The target is a MarR-family transcriptional regulator from Burkholderiales, one of a large family of bacterial proteins that bind DNA and control genes. The binder is a nanobody, numbered here sequentially along its chain.

Target sequence: MKEAFIRFLNLKNTLAIKADWLDLTSMQLLEICMVRSDAGQRLTITEAMGLTHVASPATIHRKLFQLLDAGYVTFEYESNNRRTKYLTPTAKSDEHFAKLGTLLLQSAT

Starting binder sequence: QVQLQESGGGLVQTGGSLRLSCKASGRTSGILSIAWSRQAPGKQREFVASIFFDDNGTYYSGSVKGRFTVSRDNAKETVYLQMNDLKPEDSAVYYCAAYAEEEEYGEIKYLEYWGRGTQVTVSS

A model of the two together, with the target as the first chain:
């Protein structure tokens, strides 16, 4: 199993060099957004700023706007609560992680 | 406590220009960024543009890049949104929001303040 994962890491690193990749912190935040969205529990901006193991709140705030500017996420508001903003991955993010998923399958053989 | 007041909305023809203002007052020293959002009838509110106060770095949604410019007048605590090449789909209520760091009793909090909005209508 270790060899398959090493193959995946090599393929992933090649993809990262080629892609519209921002930085490690931004992509880590995007991964968290993707996992939460898949679980039906989208990450809010307030929750993201509380991820102090990732970065300071001020740094996270800027990275979220960088992700939005690069087209990886949108801010979606709760219809009856204008203060709650959800981070919703875009089609660009779906495409990025679909490529990673393909690489993962290739590495398993 | 931060208060925000938008101004500069109105009626304009397709291809025209408007400049919106967002004036911040109150305890403004902790503001990290000011962002513009918009909401058309029957649609969700969407991000438009933002400016960060530490370096004046700017960020835009894909739908407005190249047409809109956000800027800041530090002396007046005012952020502007210059909107050029306006289209009917830009018609919305435009809101500014301030994201602020505030200290209370030795505890740092991150708060968001919203303005009341200004109407922009772009005619065909």
């Amino acid at each position: 199993m270790k060899e398959a994962f090493i193959r995946f890491l090599n393929l992933k690193n090649t993809l990262a060099i080629k892609a519209d990749w921002l930085d490690l912190t931004s992509m880590q935040l995007l991964e968290i957004c993707m996992v939460r969205s898949d679980a039906g529990q989208r990450l809010t901006i307030t929750e993201a700023m509380g991820l102090t193991h990732v970065a300071s709140p001020a740094t996270i705030h800027r990275k979220l706007f960088q992700l939005l500017d690069a087209g990886y996420v949108t801010f979606e508001y709760e219809s009856n609560n204008r203060r709650t903003k959800y981070l919703t991955p875009t089609a660009k993010s779906d495409e990025h992680f679909a490529k990673l998923g393909t690489l993962l399958l290739q590495s398993a053989t | 406590q931060v208060q925000l007041q938008e101004s500069g909305g109105g009626l304009v023809q397709t291809g025209g220009s408007l400049r919106l203002s967002c004036k911040a007052s109150g305890r403004t020293s902790g503001i990290l960024s000011i962002a513009w959002s918009r909401q058309a009838p029957g649609k969700q509110r969407e991000f438009v543009a933002s400016i960060f106060f530490d370096d004046n770095g700017t960020y835009y949604s894909g739908s407005v890049k190249g047409r809109f410019t956000v800027s800041r007048d530090n002396a007046k605590e005012t952020v502007y949104l210059q909107m050029n090449d306006l289209k009917p789909e830009d018609s919305a209520v435009y809101y500014c929001a301030a994201y602020a760091e505030e200290e209370e009793y030795g505890e740092i909090k991150y708060l968001e303040y919203w303005g009341r909005g200004t109407q922009v209508t772009v005619s065909s």

The surface the binder covers is mostly helical. Met49, Pro57, His61, Arg62, Phe65, Gln66, Leu68 and Asp69 of the target lie on helices, and Tyr77 and Lys85 lie on neighbouring strands. It is a greasy patch, centred on Phe65, with charge around it: Arg62 and Lys85 are positive and Asp69 is negative. The starting binder answers in kind. In CDR2, its Phe52 and Tyr59 pack against Phe65, while Asp54 and Asp55 form salt bridges with Arg62. In CDR3, Tyr99 and Tyr110 add aromatic packing, and Glu112 pairs with Lys85. From the framework, Phe47 and Trp114 pack at the strand side, and Lys65 pairs with Asp69. Every structure and every verdict below is a model's computed view of the interface, not a laboratory measurement. Each mutant is compared with the reference, meaning the best design so far; at the outset that is the starting binder.

If you make the changes Asp54→Gly, Asp55→Phe and Glu112→Val in this binder, predicted binding to the target goes down, and by a large margin. In the reference, Asp54 and Asp55 both form salt bridges with the target's Arg62, and Glu112 forms one with Lys85. The replacements carry no charge, so none can restore these pairs, and the model no longer places the complex with confidence. Losing three acids opposite two basic residues is a likely cause, though the shares cannot be separated. The reference stays.

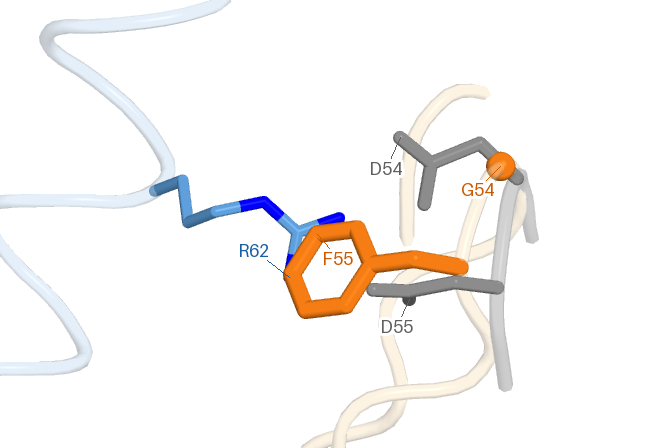
Asp54→Gly and Asp55→Phe near the target's Arg62, with the mutant laid onto the earlier design's pose; the old side chains are gray, the new ones orange and the target's residues blue. Only one of the repeated predictions is pictured each time, with dashes for its possible hydrogen bonds; the text counts only contacts that most of the models share.

The Asp55→Glu mutant is predicted to bind the target far less avidly than the reference. Asp55, in CDR2, holds a salt bridge with the target's Arg62. Glutamate keeps the negative charge but is longer, and the model finds no trustworthy arrangement for it. As this is a single change, the extra length is the natural suspect: charge alone seems not to be enough here. The reference is kept.

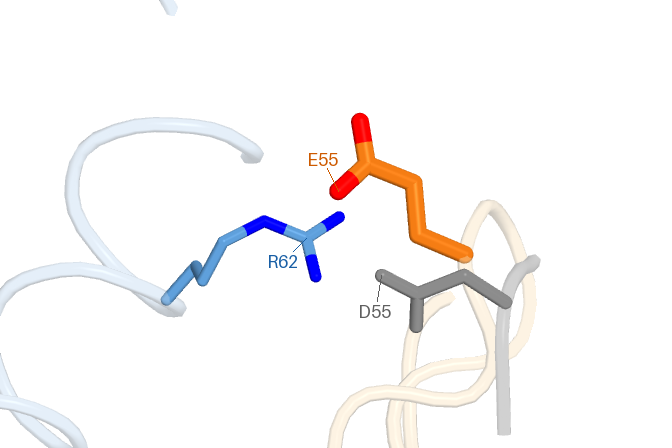
Asp55→Glu near the target's Arg62.

The predicted affinity conferred by Gly57→Glu, Tyr99→Phe and Ala100→Val together exceeds that of the reference. In CDR2, Gly57 has no steady contact, while Glu57 comes just within reach of the target's Arg62. In CDR3, Tyr99 packs on His61 and Phe65 and hydrogen-bonds to Lys85; Phe99 gives up that bond and packs on Met49 and His61. Position 100 touches nothing steadily in either form. Hydrogen bonds from Ser33 to His61 and from Tyr59 to Arg62 also disappear, so the contacts do not readily explain the gain. An acid near Arg62 may help. This mutant becomes the reference.

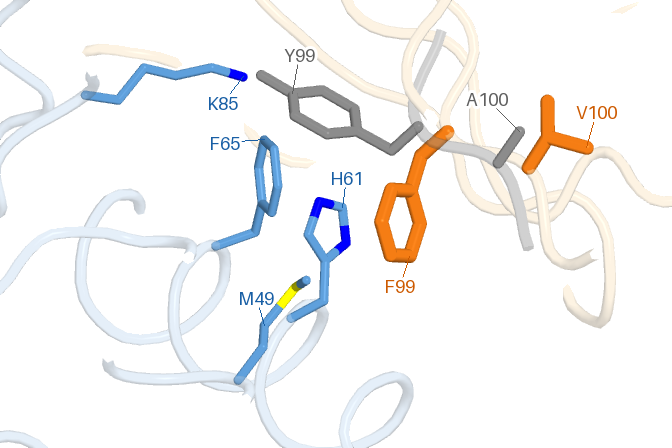
Tyr99→Phe and Ala100→Val, with the target's Met49, His61, Phe65 and Lys85.

Predicted binding to the target after Glu57→Arg, Phe99→Asp and Ile108→Val: much reduced, tentatively. Glu57 lies at the edge of the target's Arg62, Phe99 packs on Met49 and His61, and Ile108 makes no steady contact. The mutant has no reliable predicted pose. Arginine at 57 brings positive charge towards Arg62, which may contribute, but the three changes are not isolated. The reference is unchanged.

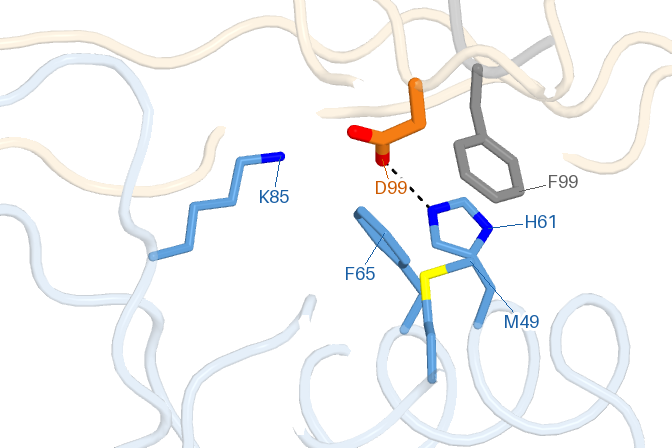
Phe99→Asp, with the target's Met49, His61, Phe65 and Lys85.

The binder with Tyr110→Trp is, by prediction, a weaker hit than the reference. Tyr110, in CDR3, packs on the target's Pro57 and Ala58. Trp110 keeps both and adds Met49, and Tyr59 regains its hydrogen bond to Arg62. On contacts alone this looks like an improvement, so they do not account for the drop; perhaps the larger ring system fits less comfortably. The reference remains as it was.

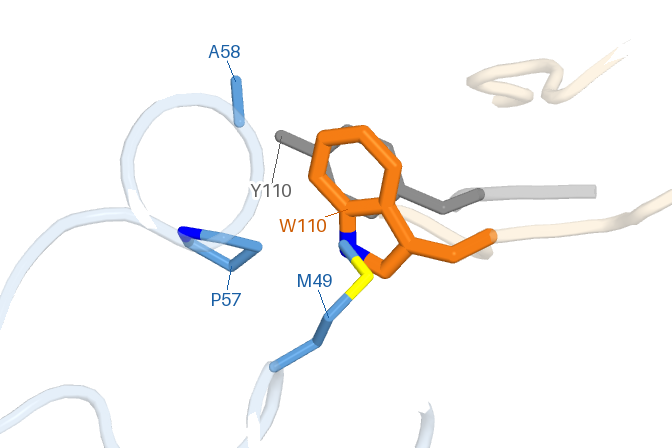
Tyr110→Trp, with the target's Met49, Pro57 and Ala58.

The Asp55→Thr mutant is built from the reference. Toward the target, it is predicted to be much the weaker binder. The reference's Asp55 pairs with the target's Arg62, whereas threonine is polar but uncharged and cannot form a salt bridge. The model offers no dependable pose, and the lost charge is the probable reason. The reference still stands.

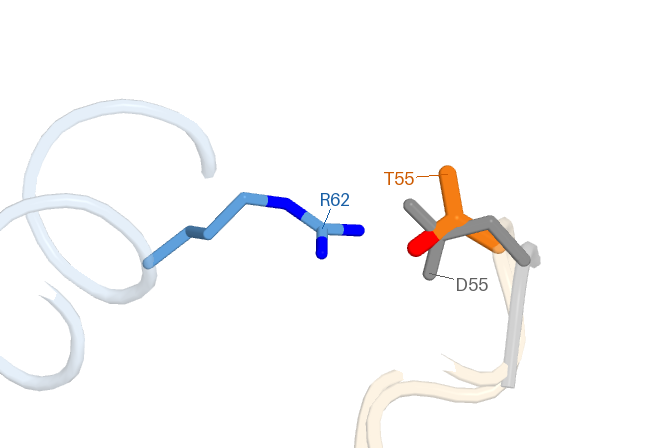
Asp55→Thr near the target's Arg62, with the mutant laid onto the earlier design's pose.

If you make the changes Ser33→Thr, Asp55→Glu and Tyr110→Gly in this binder, predicted binding to the target goes down sharply. Ser33, in CDR1, only grazes the target's His61; Asp55 bridges to Arg62; Tyr110 packs on Pro57 and Ala58. Once changed, none of them can be placed with confidence. Glycine has no side chain to replace the tyrosine ring, and Asp55→Glu has already scored poorly by itself, so either may be responsible. The mutant is set aside.

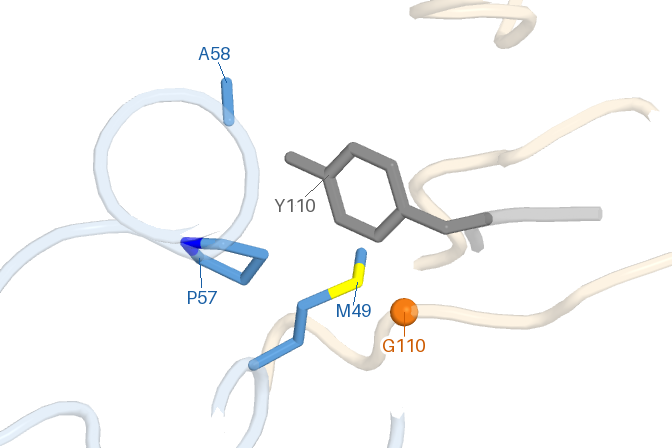
Tyr110→Gly, with the target's Met49, Pro57 and Ala58.

The Phe52→Gln, Asp54→Gln and Glu112→Trp mutant is predicted to bind the target far less avidly than the reference. Phe52 packs on the target's His61, Arg62 and Phe65, Asp54 forms a salt bridge with Arg62, and Glu112 forms one with Lys85. The new side chains put a polar amide in a greasy spot and remove two negative charges, and the predicted interface is no longer well defined. Any of these losses could matter. The reference holds.

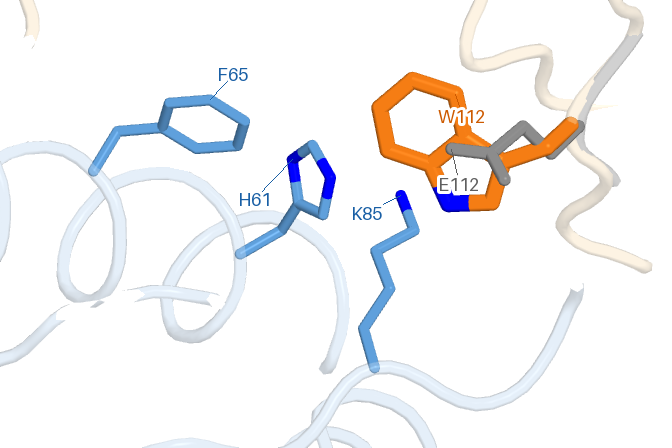
Glu112→Trp, with the target's His61, Phe65 and Lys85 and the mutant laid onto the earlier design's pose.

The predicted affinity conferred by Ser29→Phe, Glu57→Gly and Phe99→Tyr trails that of the reference by a wide margin. Ser29, in CDR1, has no steady contact; Glu57 lies near the target's Arg62; Phe99 packs on Met49 and His61. Two of the changes restore residues of the starting binder, which fits the idea that Glu57, Phe99 or both are useful. The bulky Phe29 clouds that reading, and the model gives no firm pose. The reference is retained.

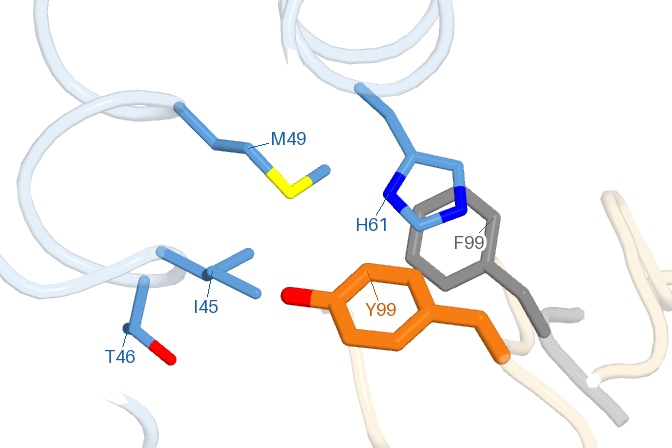
Phe99→Tyr, with the target's Ile45, Thr46, Met49 and His61.

Predicted binding to the target after Leu32→Phe, Phe52→Leu and Thr58→Ser: reduced, tentatively. Phe32, in CDR1, packs on the target's Met49 and Ala58, where Leu32 scarcely met Ala58. Leu52 keeps Arg62 and Phe65 but loses His61. Position 58 makes no steady contact either way. Ser33 gains a hydrogen bond to His61 and Phe99 gains packing on Ile45, while Tyr60 loses its backbone hydrogen bond to Asp69. Swapping an aromatic ring for a smaller side chain at 52 may cost more than Phe32 brings, but the changes are not separated. The reference does not change.

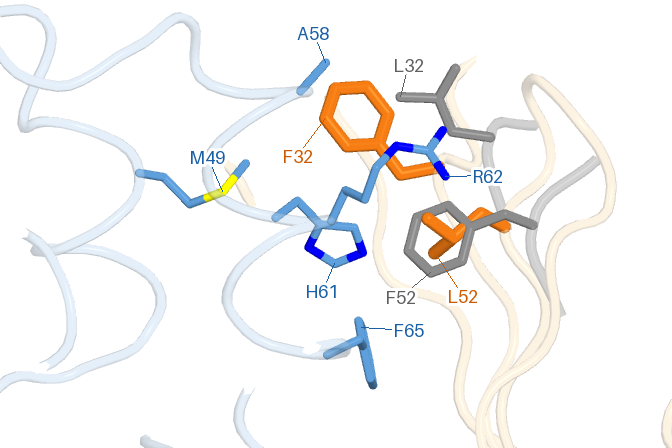
Leu32→Phe and Phe52→Leu, with the target's Met49, Ala58, His61, Arg62 and Phe65.

The binder with Leu32→Ile, Asp55→Lys and Tyr59→Lys is, by prediction, a far weaker hit than the reference. Leu32 lightly meets the target's Ala58, and Asp55 bridges to Arg62. Tyr59 packs on Arg62, Phe65, Gln66 and Asp69 and hydrogen-bonds to Gln66. With the changes, the predicted pose cannot be trusted. Two lysines bring positive charge to a region that already holds Arg62, so repulsion is a reasonable inference. The reference carries on.

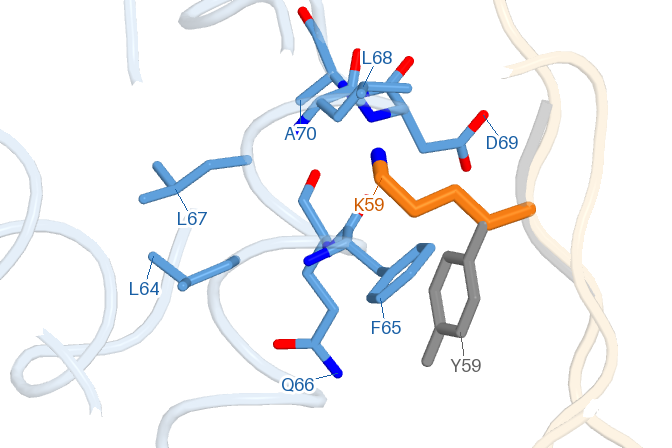
Tyr59→Lys, with the target's Phe65, Gln66 and Asp69 among the residues drawn and the mutant laid onto the earlier design's pose.

The Ser50→Thr, Tyr110→Leu and Glu112→Val mutant is built from the reference. Toward the target, it is predicted to be much the weaker binder. Ser50, in CDR2, packs on the target's Phe65, Tyr110 packs on Pro57 and Ala58, and Glu112 pairs with Lys85. No confident arrangement emerges for the replacements. Valine cannot pair with Lys85, a plausible part of the loss, though the other two changes may share in it. The reference is not replaced.

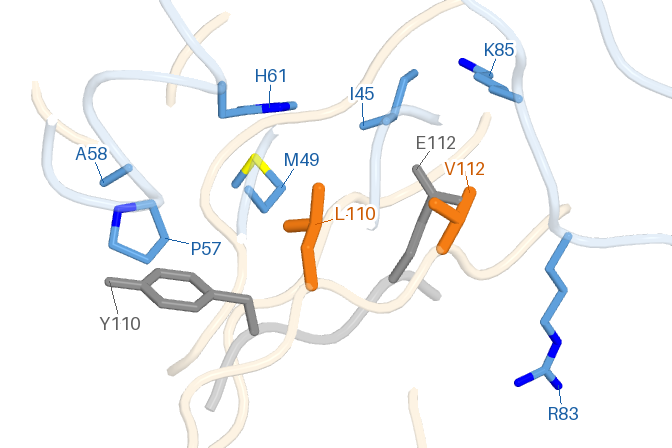
Tyr110→Leu and Glu112→Val, with the target's Met49, Pro57, Ala58 and Lys85 among the residues drawn.

If you make the change Ser33→Asp in this binder, predicted binding to the target goes up. Ser33 barely reaches the target's His61, while Asp33 hydrogen-bonds to it. Around it, Ser37 gains a hydrogen bond to Tyr77, Tyr59 exchanges its bond to Gln66 for one to Arg62, and Arg45 no longer sits close to the like-charged Arg82. An acid suits histidine, which can accept a proton and become positive, and this single change earns the credit. Asp33 is carried forward in the new reference.

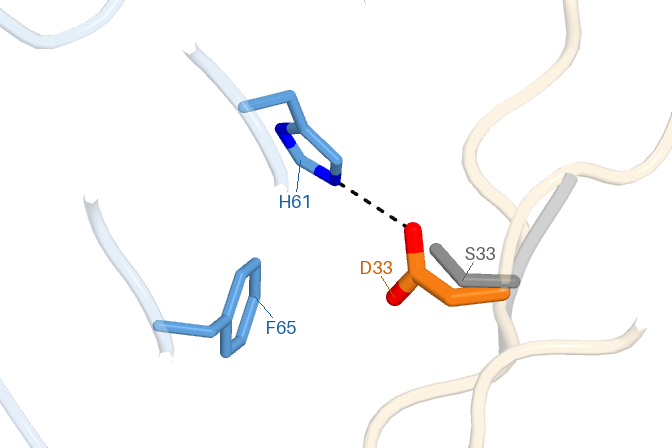
Ser33→Asp, with the target's His61 and Phe65.

The Ser50→Pro, Tyr59→Leu and Tyr110→Leu mutant is predicted to bind the target less avidly than the reference. Pro50 still packs on the target's Phe65, and Leu110 still packs on Met49 and Pro57. Leu59 keeps Phe65 and Gln66 but loses Asp69 and the hydrogen bond to Arg62. The whole pose shifts: Asp33 packs on His61 and Phe99 on Ile45, while Ser37 loses Tyr77, Phe52 loses His61 and Tyr60 loses its backbone bond to Asp69. Leucine has no polar group to replace tyrosine's hydroxyl, which may explain part of the decline. The reference keeps its place.

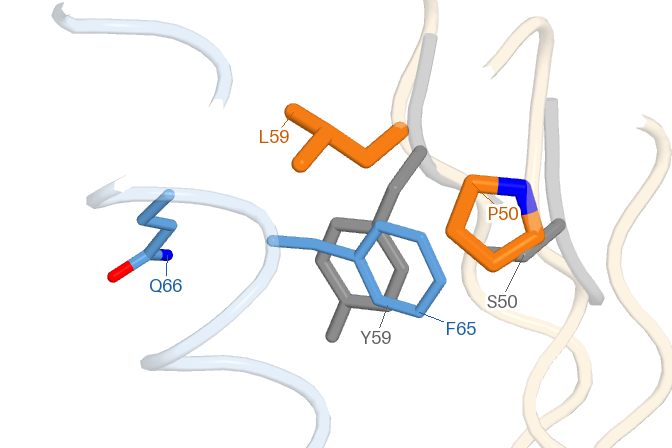
Ser50→Pro and Tyr59→Leu, with the target's Phe65 and Gln66 and the old binder laid onto the new pose.

The predicted affinity conferred by Leu32→Tyr, Ser50→Gly and Phe52→Trp trails that of the reference by a wide margin. Leu32 packs on the target's Ala58, Ser50 on Phe65, and Phe52 on His61, Arg62 and Phe65. All three replacements leave the model without a convincing pose. Two side chains grow, so crowding is possible, but nothing here isolates it. The reference is as before.

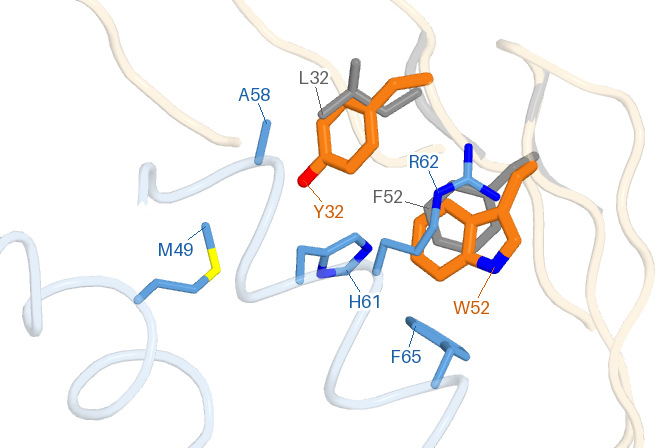
Leu32→Tyr and Phe52→Trp, with the target's Met49, Ala58, His61, Arg62 and Phe65 and the mutant laid onto the earlier design's pose.

Predicted binding to the target after Phe52→Tyr, Tyr59→His and Phe99→Asn: much reduced, tentatively. Phe52 packs on the target's His61, Arg62 and Phe65; Tyr59 packs on Phe65, Gln66 and Asp69 and hydrogen-bonds to Arg62; Phe99 packs on Met49 and His61. The mutant's contacts cannot be read with confidence. Every change makes a greasy or aromatic site more polar, a possible common cause. The reference is left alone.

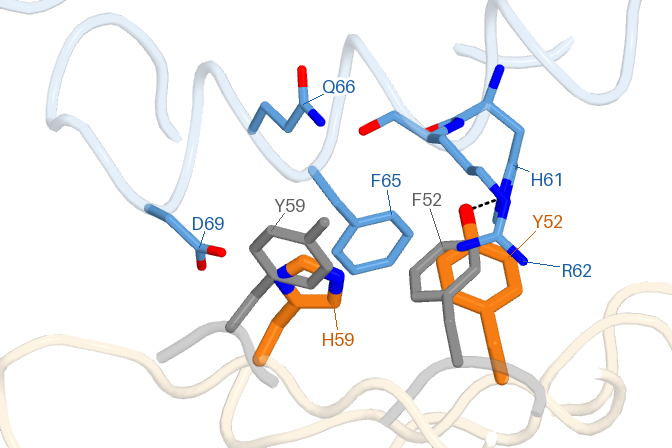
Phe52→Tyr and Tyr59→His, with the target's His61, Arg62, Phe65, Gln66 and Asp69.

The binder with Asp33→Ile is, by prediction, a far weaker hit than the reference. Asp33 hydrogen-bonds to the target's His61; isoleucine is nonpolar and cannot do so with its side chain. The predicted interface loses its definition. Because nothing else changes, the result points to the need for a polar or acidic group facing His61. Asp33 stays in the reference.

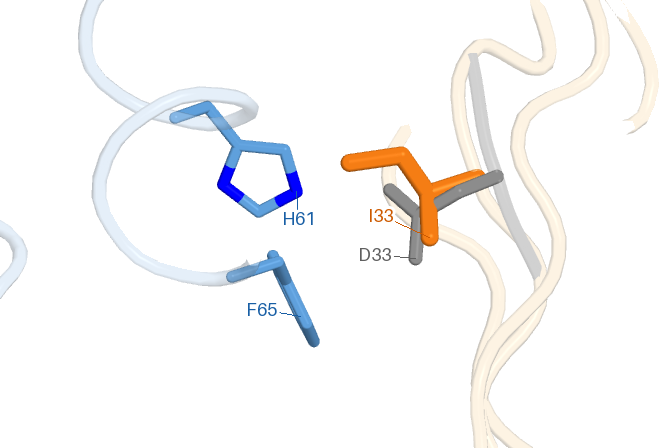
Asp33→Ile, with the target's His61 and Phe65 and the mutant laid onto the earlier design's pose.

The Phe99→Arg, Glu104→Asp and Ile108→Glu mutant is built from the reference. Toward the target, it is predicted to be the stronger binder. Arg99 still packs on the target's Met49 and His61, as Phe99 did, though its positive charge now lies close to Lys85. Positions 104 and 108, also in CDR3, make no steady contact before or after. Leu32 gains packing on His61, and Ser37 loses its hydrogen bond to Tyr77. These contacts do not clearly explain the gain, and the credit cannot be divided. The mutant becomes the reference.

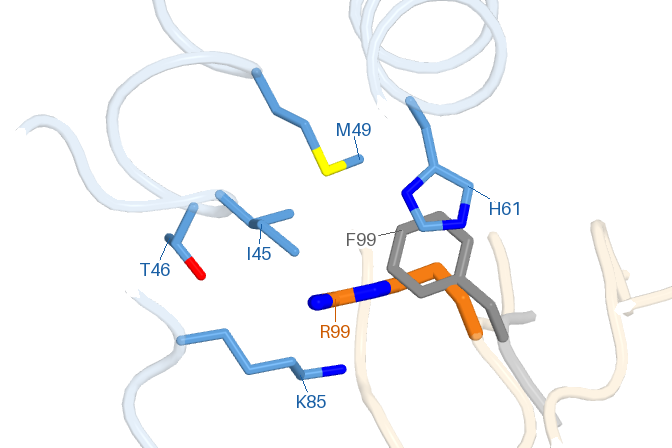
Phe99→Arg, with the target's Ile45, Thr46, Met49, His61 and Lys85.

This is the overall best design, and it is predicted to bind far better than the starting binder. It differs by Ser33→Asp, Gly57→Glu, Tyr99→Arg, Ala100→Val, Glu104→Asp and Ile108→Glu.

Final binder sequence: QVQLQESGGGLVQTGGSLRLSCKASGRTSGILDIAWSRQAPGKQREFVASIFFDDNETYYSGSVKGRFTVSRDNAKETVYLQMNDLKPEDSAVYYCAARVEEEDYGEEKYLEYWGRGTQVTVSS

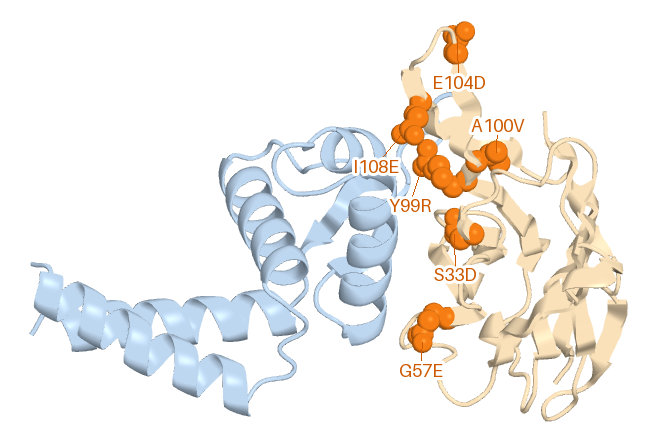
The whole final complex, with the target in pale blue, the binder in pale orange and the side chains that differ from the start shown as orange spheres.

What does this target want from a binder? Above all, the predictions favor short acids facing its basic residues. Asp55, opposite Arg62, is the clearest case: glutamate and threonine each fail badly there as single changes, so both the charge and the length appear to matter. Asp54, which also pairs with Arg62, and Glu112, which pairs with Lys85, look valuable too, although they were replaced only in groups. At position 33, aspartate facing His61 is favored over serine, and isoleucine is strongly disfavored.

Around Phe65, the predictions favor aromatic side chains. Phe52 and Tyr59 belong to the best design, and every group of changes that replaces either one is predicted to be worse. Tyr110 is preferred to tryptophan in a direct comparison; glycine and leucine there appear only in weaker groups. Ser50 and Leu32 are also best left alone on present evidence, with the same caution about combined changes.

Position 99 is harder to read. Phenylalanine and then arginine arrive in improved groups, while aspartate, asparagine and a return to tyrosine sit in weaker ones, so a side chain able to pack on Met49 and His61 is a sensible but unproven choice. Glu57 likewise arrives with a gain, and both arginine and glycine there accompany losses. The framework contacts, including Phe47 on Phe65 and Leu68, Trp114 on Tyr77, and Lys65 with Asp69, were never varied, so their importance is inferred from the predicted pose alone. What the predictions advise against is added positive charge near Arg62, lost acids opposite Arg62 or Lys85, and a nonpolar side chain facing His61.